Tuning a minibinder against a staphylococcal methyltransferase

The site on this target, a type 12 methyltransferase from Staphylococcus, poses a problem of mixed chemistry. Its helices and loops place acidic, basic and amide side chains among aromatic and aliphatic ones, so a binder has to cover nonpolar surface while leaving polar groups with either a partner or access to water. The binder here is an 84-residue miniprotein of helices and strands. Every structure is predicted, and every outcome comes from comparing modelled interfaces, not from measurement.

Target sequence: MFEKWAERYDETVFNTGNNNEYEDVFDGYATMLEGVVALSSGRVLEIGAGTGNLTQRLIHQNLEVTAIDPSEDMRAIAHQKEGLHVLEGHFLDVPVHTHFDTIVSTFAFHHLNHDSKREALTYLKSFLTEAGHIILVDTMFESEADKARMIKLYSDKGYMNLVEDLETEYYPFKDELNDIVESVGGKAEFERLNTFAWRVRVTF

Starting binder: MSEEELAERLLKLIRAMRRFARRRFGDDGESHVELELFFVRDGDSVIVFFVVINEDTGERVPRAIGYFTEEEARLLQRLFDEEQ

Co-folded model of the target and the binder:
Amino acid sequence: MFEKWAERYDETVFNTGNNNEYEDVFDGYATMLEGVVALSSGRVLEIGAGTGNLTQRLIHQNLEVTAIDPSEDMRAIAHQKEGLHVLEGHFLDVPVHTHFDTIVSTFAFHHLNHDSKREALTYLKSFLTEAGHIILVDTMFESEADKARMIKLYSDKGYMNLVEDLETEYYPFKDELNDIVESVGGKAEFERLNTFAWRVRVTF
Amino acid sequence: MSEEELAERLLKLIRAMRRFARRRFGDDGESHVELELFFVRDGDSVIVFFVVINEDTGERVPRAIGYFTEEEARLLQRLFDEEQ
Repeated sequence: MFEKWAERYDETVFNTGNNNEYEDVFDGYATMLEGVVALSSGRVLEIGAGTGNLTQRLIHQNLEVTAIDPSEDMRAIAHQKEGLHVLEGHFLDVPVHTHFDTIVSTFAFHHLNHDSKREALTYLKSFLTEAGHIILVDTMFESEADKARMIKLYSDKGYMNLVEDLETEYYPFKDELNDIVESVGGKAEFERLNTFAWRVRVTF
Repeated sequence: MSEEELAERLLKLIRAMRRFARRRFGDDGESHVELELFFVRDGDSVIVFFVVINEDTGERVPRAIGYFTEEEARLLQRLFDEEQ
């Protein structure tokens, strides 16, 4: 019984069949989180903490973290991790009255539409200390050509669910996000982390 | 932590994932919602994530859960399969 379960576990863990369309989406996930932690200092606001993967790493580095997420189910999952306490909140509703040296968000900001992204950055700017910055890690396209290239790449691999996501989900273009940041008086530095994910550091 | 305490925590995790899935796509989502569990090796640890799938629209919502030991991941997979 245990031997058969262990054999199935190994197949599941490697999950190398056609059904693991999302492996490239999470390529370098640990490195992405470590990169955000390395750029974080002082008092940290984490928006969209989800299940607390980044939150846990920030706390392990002895950073003072206020973590928020709108989903009670995600907060419940996060609270199973030792020492985590995630408050209810989101990009437009920060439930504390203090200033932060670093504001971070991973894989949550792209859900906001164009106007909401501008509104969120304006709102969050008021929560930053003088030398504070915002660090976003999220999915975006560099250009229309980049989007077309990615769609062809995964179509050629037969990853049709991922292709549909790329065609139908709202993901910003780099220039669009740059324009939004500039419109609120900020500067954005972009770094591509994998095929899908970028890190954006916003300063004012 | 005993194996029994770990199993209780993992069952709560699975139930929270199912609640998230139902709320993401509506009240009666079990007939229209699929939940898939995936593992990726990262050194000595295993990254666990799940994907919530709306089978009516094809929309997929991936969520990373966290890092587990191989033993924890094996127990999570077993409990997940038994709960389905």

Each design is made from, and compared with, the best one so far, called the reference.

The first design carries F38M, in the binder's first strand, and is predicted to destabilize the complex severely. Phe38 only grazes target Asn19, yet with methionine there the binder cannot be placed reliably. So marginal a contact does not explain so large an effect, and the starting binder remains the reference.

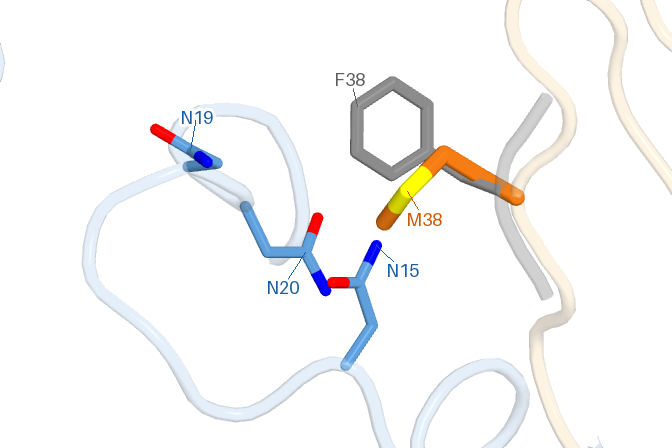
F38M, laid onto the earlier pose near target Asn15, Asn19 and Asn20, with the old side chain gray, the new one orange and target residues blue. Throughout, dashed lines are the polar contacts of just the one model drawn; a bond that most other predictions lack is treated as absent in the text.

R23K, in the binder's first helix, is predicted to be harmful. Arg23 lies against target Glu72 and Asp73 and forms salt bridges with both, whereas lysine keeps only the bridge to Asp73, and the pose shifts. The charge is unchanged, so the likely difference is arginine's longer reach and broad guanidinium group. Arg23 stays.

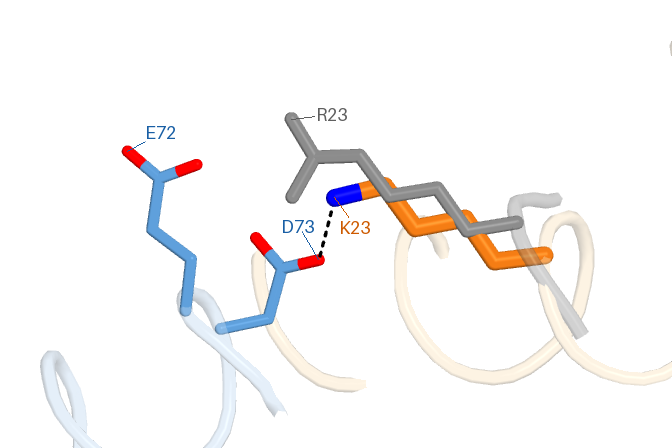
R23K beside target Glu72 and Asp73.

Y67F, in the third strand, is predicted to stabilize the complex greatly. Tyr67 rests on target Ala30 and hydrogen-bonds to its backbone. Without the hydroxyl, the ring settles among target Tyr29, Ala30, Leu33 and Asn53. The binder shifts, gaining backbone hydrogen bonds from its Phe20 to target Asp73 and its Phe39 to target Asn20, while its Val51 meets target Tyr22. The hydroxyl plausibly held the ring out of a better, largely nonpolar seat. This design becomes the reference.

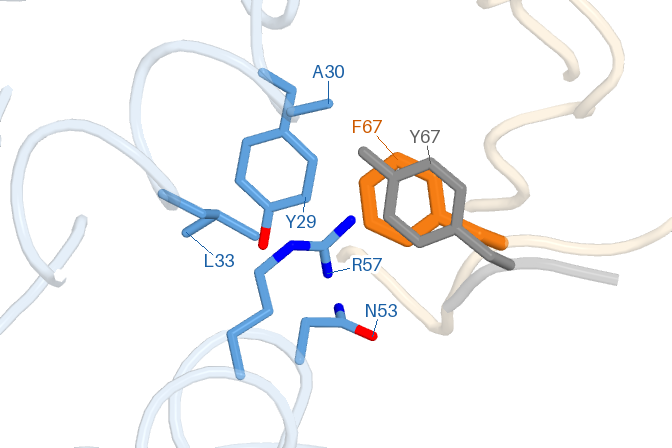
Y67F with target Tyr29, Ala30, Leu33, Asn53 and Arg57.

E59R, a charge reversal in the third strand, is predicted to be tolerated, with no clear gain. Glu59 has no consistent partner, while arginine forms a salt bridge with target Glu169. However, binder Phe39 loses its backbone hydrogen bond, and binder Phe49 and Val51 leave target Tyr22. These changes may cancel, and the mutation is not adopted here.

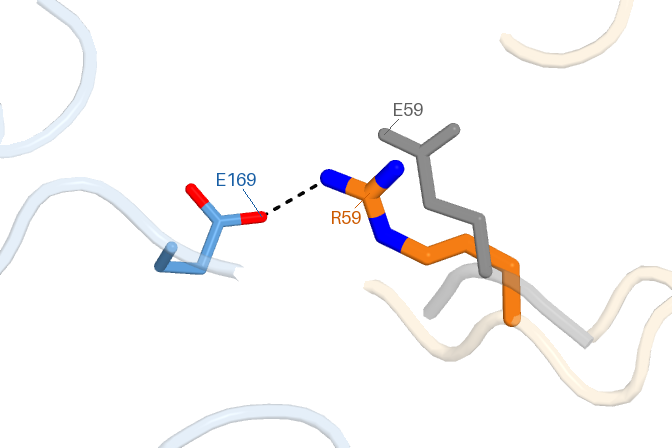
E59R and target Glu169.

In the first strand, V40M is predicted to be harmless but no improvement. Valine touches target Glu23, and the longer methionine also reaches target Phe26. Contacts with target Gln80, Glu72 and Asn20 are lost elsewhere, perhaps offsetting the extra packing. The reference is unchanged.

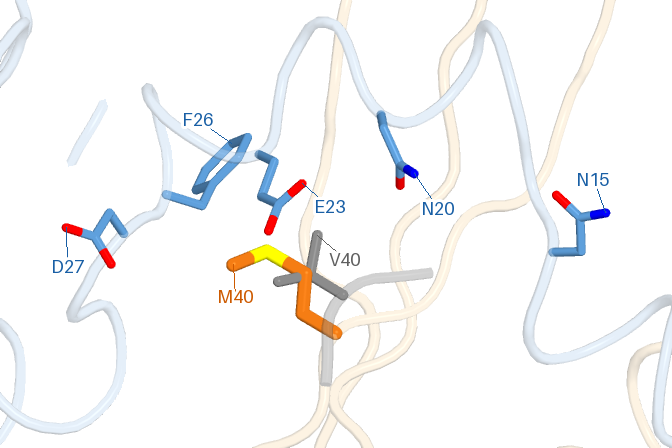
V40M near target Asn20, Glu23 and Phe26.

Pairing F38M with D42E, both in the first strand, is predicted to be very damaging. In this reference Phe38 lies against target Asn19, Asn20 and Tyr22, and Asp42 just brushes target Ala30. The new design has no dependable pose, so its contacts cannot be read. The earlier result casts suspicion on F38M, but D42E has not been tested alone. Both are set aside.

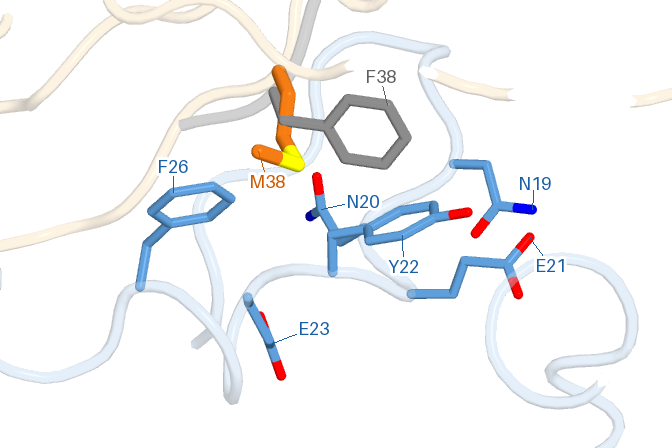
F38M in the double mutant, near target Asn19, Asn20 and Tyr22.

The design carrying R23H is expected to be a weaker binder. Histidine touches and hydrogen-bonds to target Asp73, but arginine's salt bridges to Glu72 and Asp73 are gone, as are the backbone hydrogen bonds of binder Arg9 and Phe20. Being shorter and mostly neutral, histidine seems a poor substitute at this acidic patch, and arginine is retained.

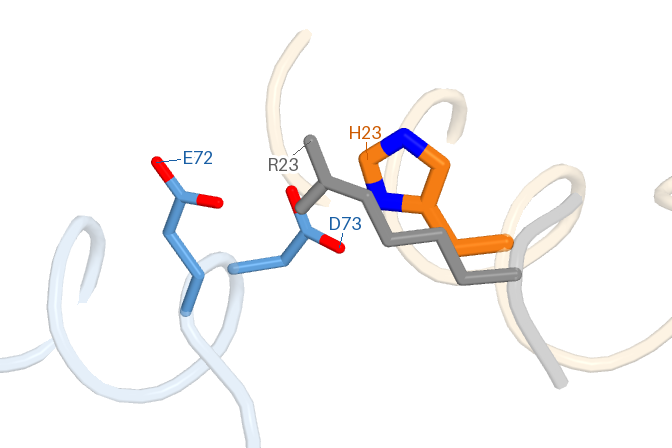
R23H next to target Glu72 and Asp73.

L13I, in the first helix, together with E59R is predicted to be advantageous. Isoleucine sits on target Ile77 as leucine did, and Arg59 again pairs with target Glu169. Binder Arg9 loses its backbone hydrogen bond to target Gln80, and binder Arg23 its packing against Glu72. Since E59R alone made no clear difference to the same reference, Ile13 appears to contribute, by itself or in combination, although the contacts do not show how. Both mutations enter the reference.

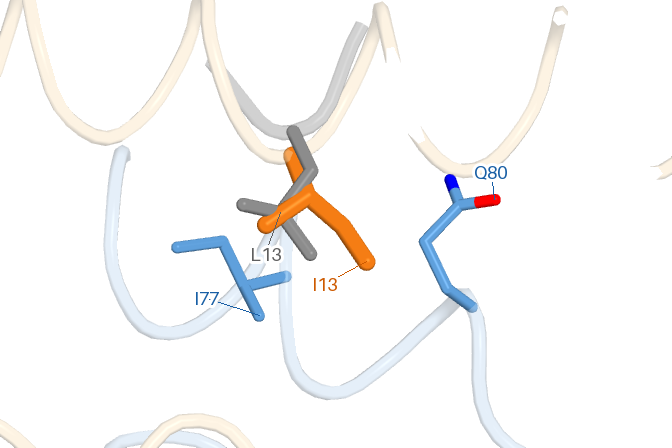
L13I with target Ile77 and Gln80.

F20N in the first helix, combined with R74Y in the second, is predicted to destabilize the complex greatly. Asn20 keeps the contacts that phenylalanine made with target Asp73 and Met74, though a small amide offers much less nonpolar surface. Binder Arg74 lay against target Tyr9 and Phe14, whereas tyrosine meets target Trp5. The pose shifts, gaining contacts around target Asn161, Glu164 and Asp165 and losing others at Asn20 and Tyr22. Either mutation could be responsible, and neither is kept.

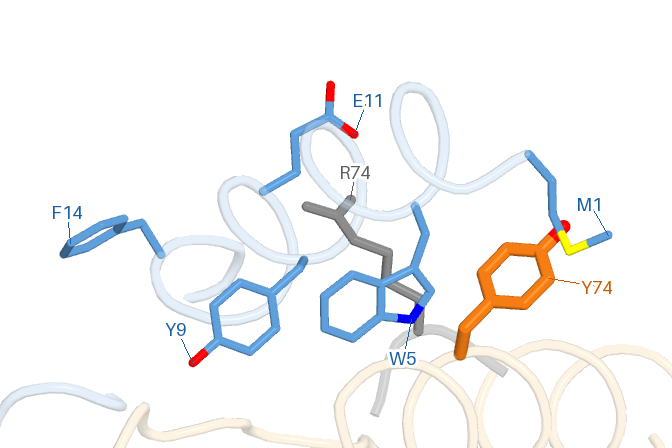
R74Y near target Trp5, Tyr9 and Phe14.

A64N in the third strand, with F80L in the second helix, is predicted to be harmful. Ala64 nestles against target Phe26 and Tyr29 and makes backbone hydrogen bonds to Thr51 and Asn53. Asparagine loses Phe26 and bonds to Asn53 through its side chain instead, while other contacts rearrange. Binder position 80 has no lasting target contact with either residue, so any effect there is probably indirect, perhaps through the fold. The two effects cannot be separated, and the reference stands.

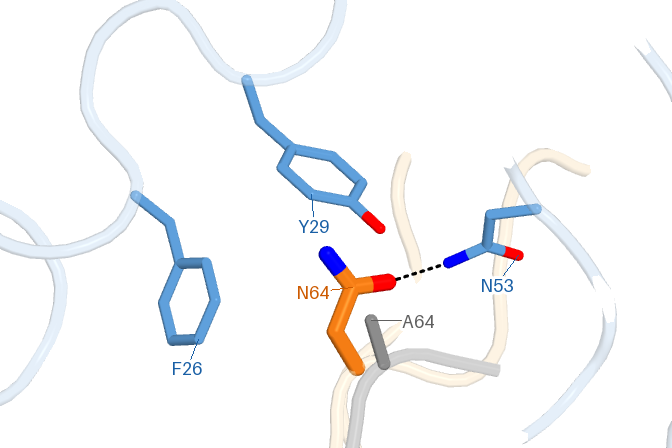
A64N among target Phe26, Tyr29 and Asn53.

With R23E and F80V, the design is expected to be a much weaker binder. Arg23 forms a salt bridge with target Asp73 in this reference, and glutamate puts a negative charge beside that same carboxylate. Repulsion would fit the other substitutions at this position, but Val80, which makes no regular target contact, may also disturb the binder. The bridge from binder Arg59 to target Glu169 is lost too. The design is discarded.

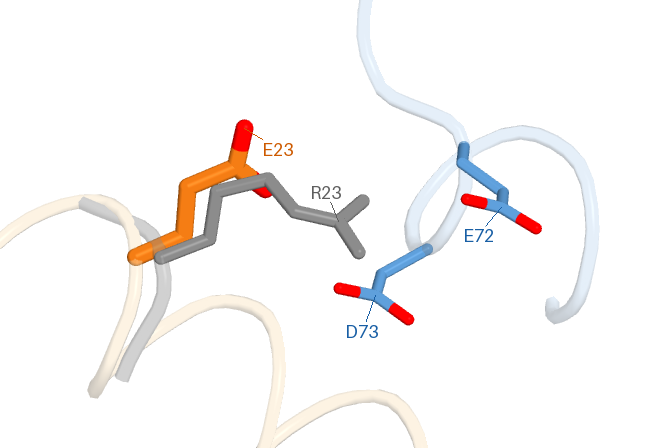
R23E alongside target Glu72 and Asp73.

D42E with G66I, the latter in the third strand, is predicted to be helpful. Glu42 skims target Ala30 just as aspartate did. Gly66 hardly reached target Asn53 and Lys81, whereas isoleucine supplies a side chain that presses on Thr51. The pose shifts, and binder Arg59 now bridges to target Glu164 and Asp165, while some contacts with target Asn20, Tyr22 and Tyr29 disappear. The new packing and ion pairs offer a plausible explanation, though neither mutation is isolated. Both are carried forward.

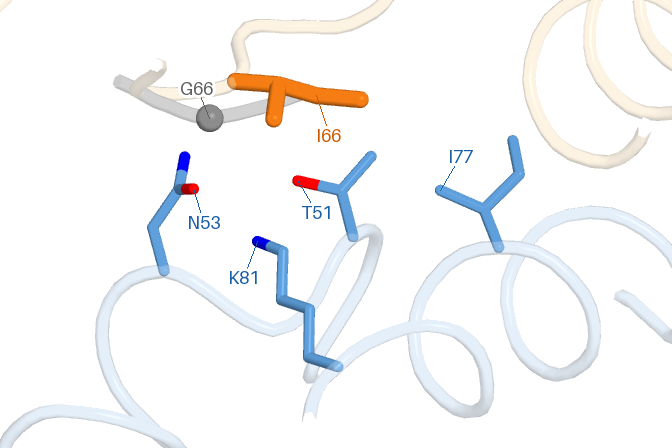
G66I with target Thr51, Asn53, Ile77 and Lys81.

On this reference, V40M is predicted to be tolerated without benefit. Val40 now has no persistent target contact. Methionine reaches target Glu23, and binder Arg59 adds a hydrogen bond to target Asn161. Added contacts evidently need not make a better modelled interface, and valine stays.

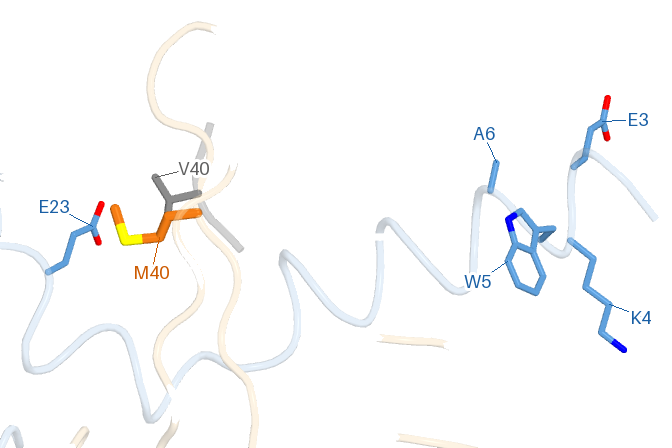
V40M near target Lys4, Trp5 and Glu23.

R9M in the first helix, with V51I in the second strand, is predicted neither to stabilize nor to destabilize the complex. Methionine lies against target Gln80, which arginine only brushed, and binder position 51 makes no sustained contact before or after. Both positions look peripheral in this pose, and neither mutation is taken up.

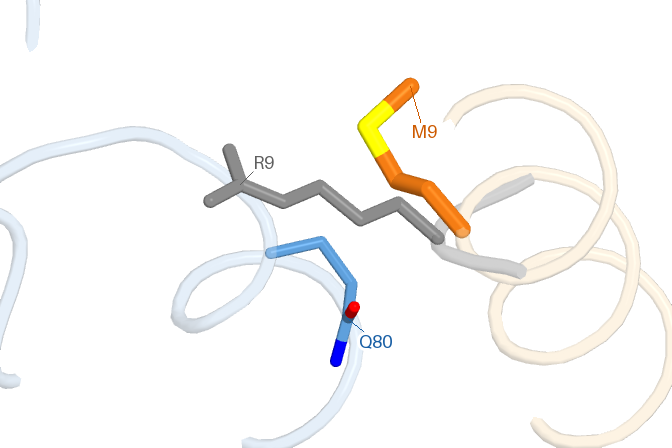
R9M beside target Gln80.

F38M, made on the current reference, is predicted to be harmless. Phe38 contacts target Asn15 and Asn20, and methionine keeps only Asn20. Both earlier designs containing this mutation fared very badly, so its effect appears to depend on the surrounding sequence and pose, in a way the local contacts do not explain. With nothing gained, Phe38 remains.

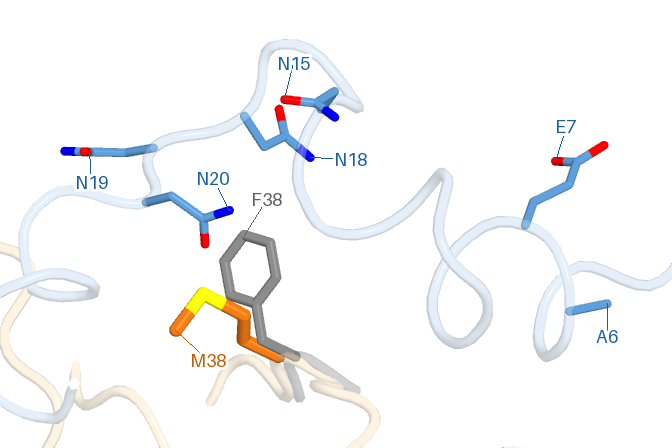
F38M with target Asn15, Asn18, Asn19 and Asn20.

V51I together with I65S, in the third strand, is predicted to be tolerated, leaving the complex much as it was. Binder position 51 again has no regular partner. Ile65 leans on target Phe26 and Tyr29 and makes backbone hydrogen bonds to Thr51 and Asn53. Serine gives up the packing, keeps those bonds and adds a side-chain hydrogen bond to Asn53, while binder Phe39 picks up target Val13. The gains may balance the loss, and the reference is retained.

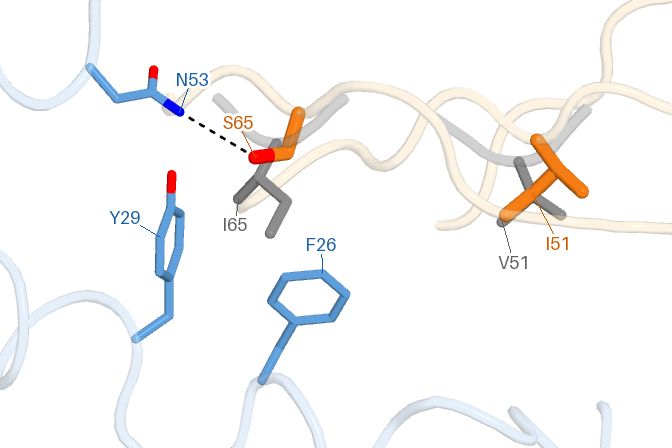
I65S and V51I, with target Phe26, Tyr29 and Asn53.

The best design overall carries L13I, D42E, E59R, G66I and Y67F. It is expected to be a much stronger binder than the starting design, and its interface is modelled with confidence.

Final binder: MSEEELAERLLKIIRAMRRFARRRFGDDGESHVELELFFVREGDSVIVFFVVINEDTGRRVPRAIIFFTEEEARLLQRLFDEEQ

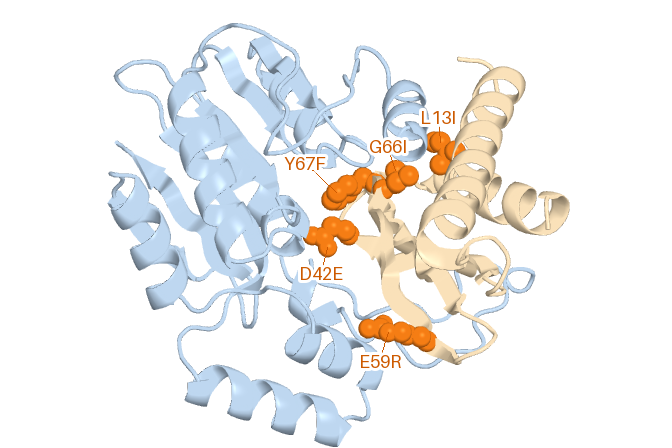
The whole final complex, with the target pale blue, the binder pale orange and the side chains that differ from the start as orange spheres.

The predictions favor a binder that holds this target mainly through its first helix and third strand. On the helix, they favor arginine at position 23, facing target Glu72 and Asp73, with binder Arg19 also pairing with Asp73. Nonpolar side chains at binder positions 13, 16 and 17 cover target Ile77, and binder Phe20 covers target Met74. On the strand, the clearest preference is phenylalanine at position 67, seated among target Tyr29, Ala30 and Leu33. Position 65 makes backbone hydrogen bonds to target Thr51 and Asn53 with either isoleucine or serine. Binder Ile13, Ile66 against target Thr51, and Arg59 near target Glu164 and Asp165 all belong to favored designs, though each arrived as part of a pair.

The predictions argue against lysine, histidine and probably any acid at binder position 23, and against a ring hydroxyl at 67. Asparagine at 20 or 64, tyrosine at 74 and smaller residues at 80 are suspect, on the evidence of double mutants only. Phenylalanine is the safer choice at 38, where tolerance of methionine depends on context, while the substitutions tried at 9, 40 and 51 offer no predicted gain.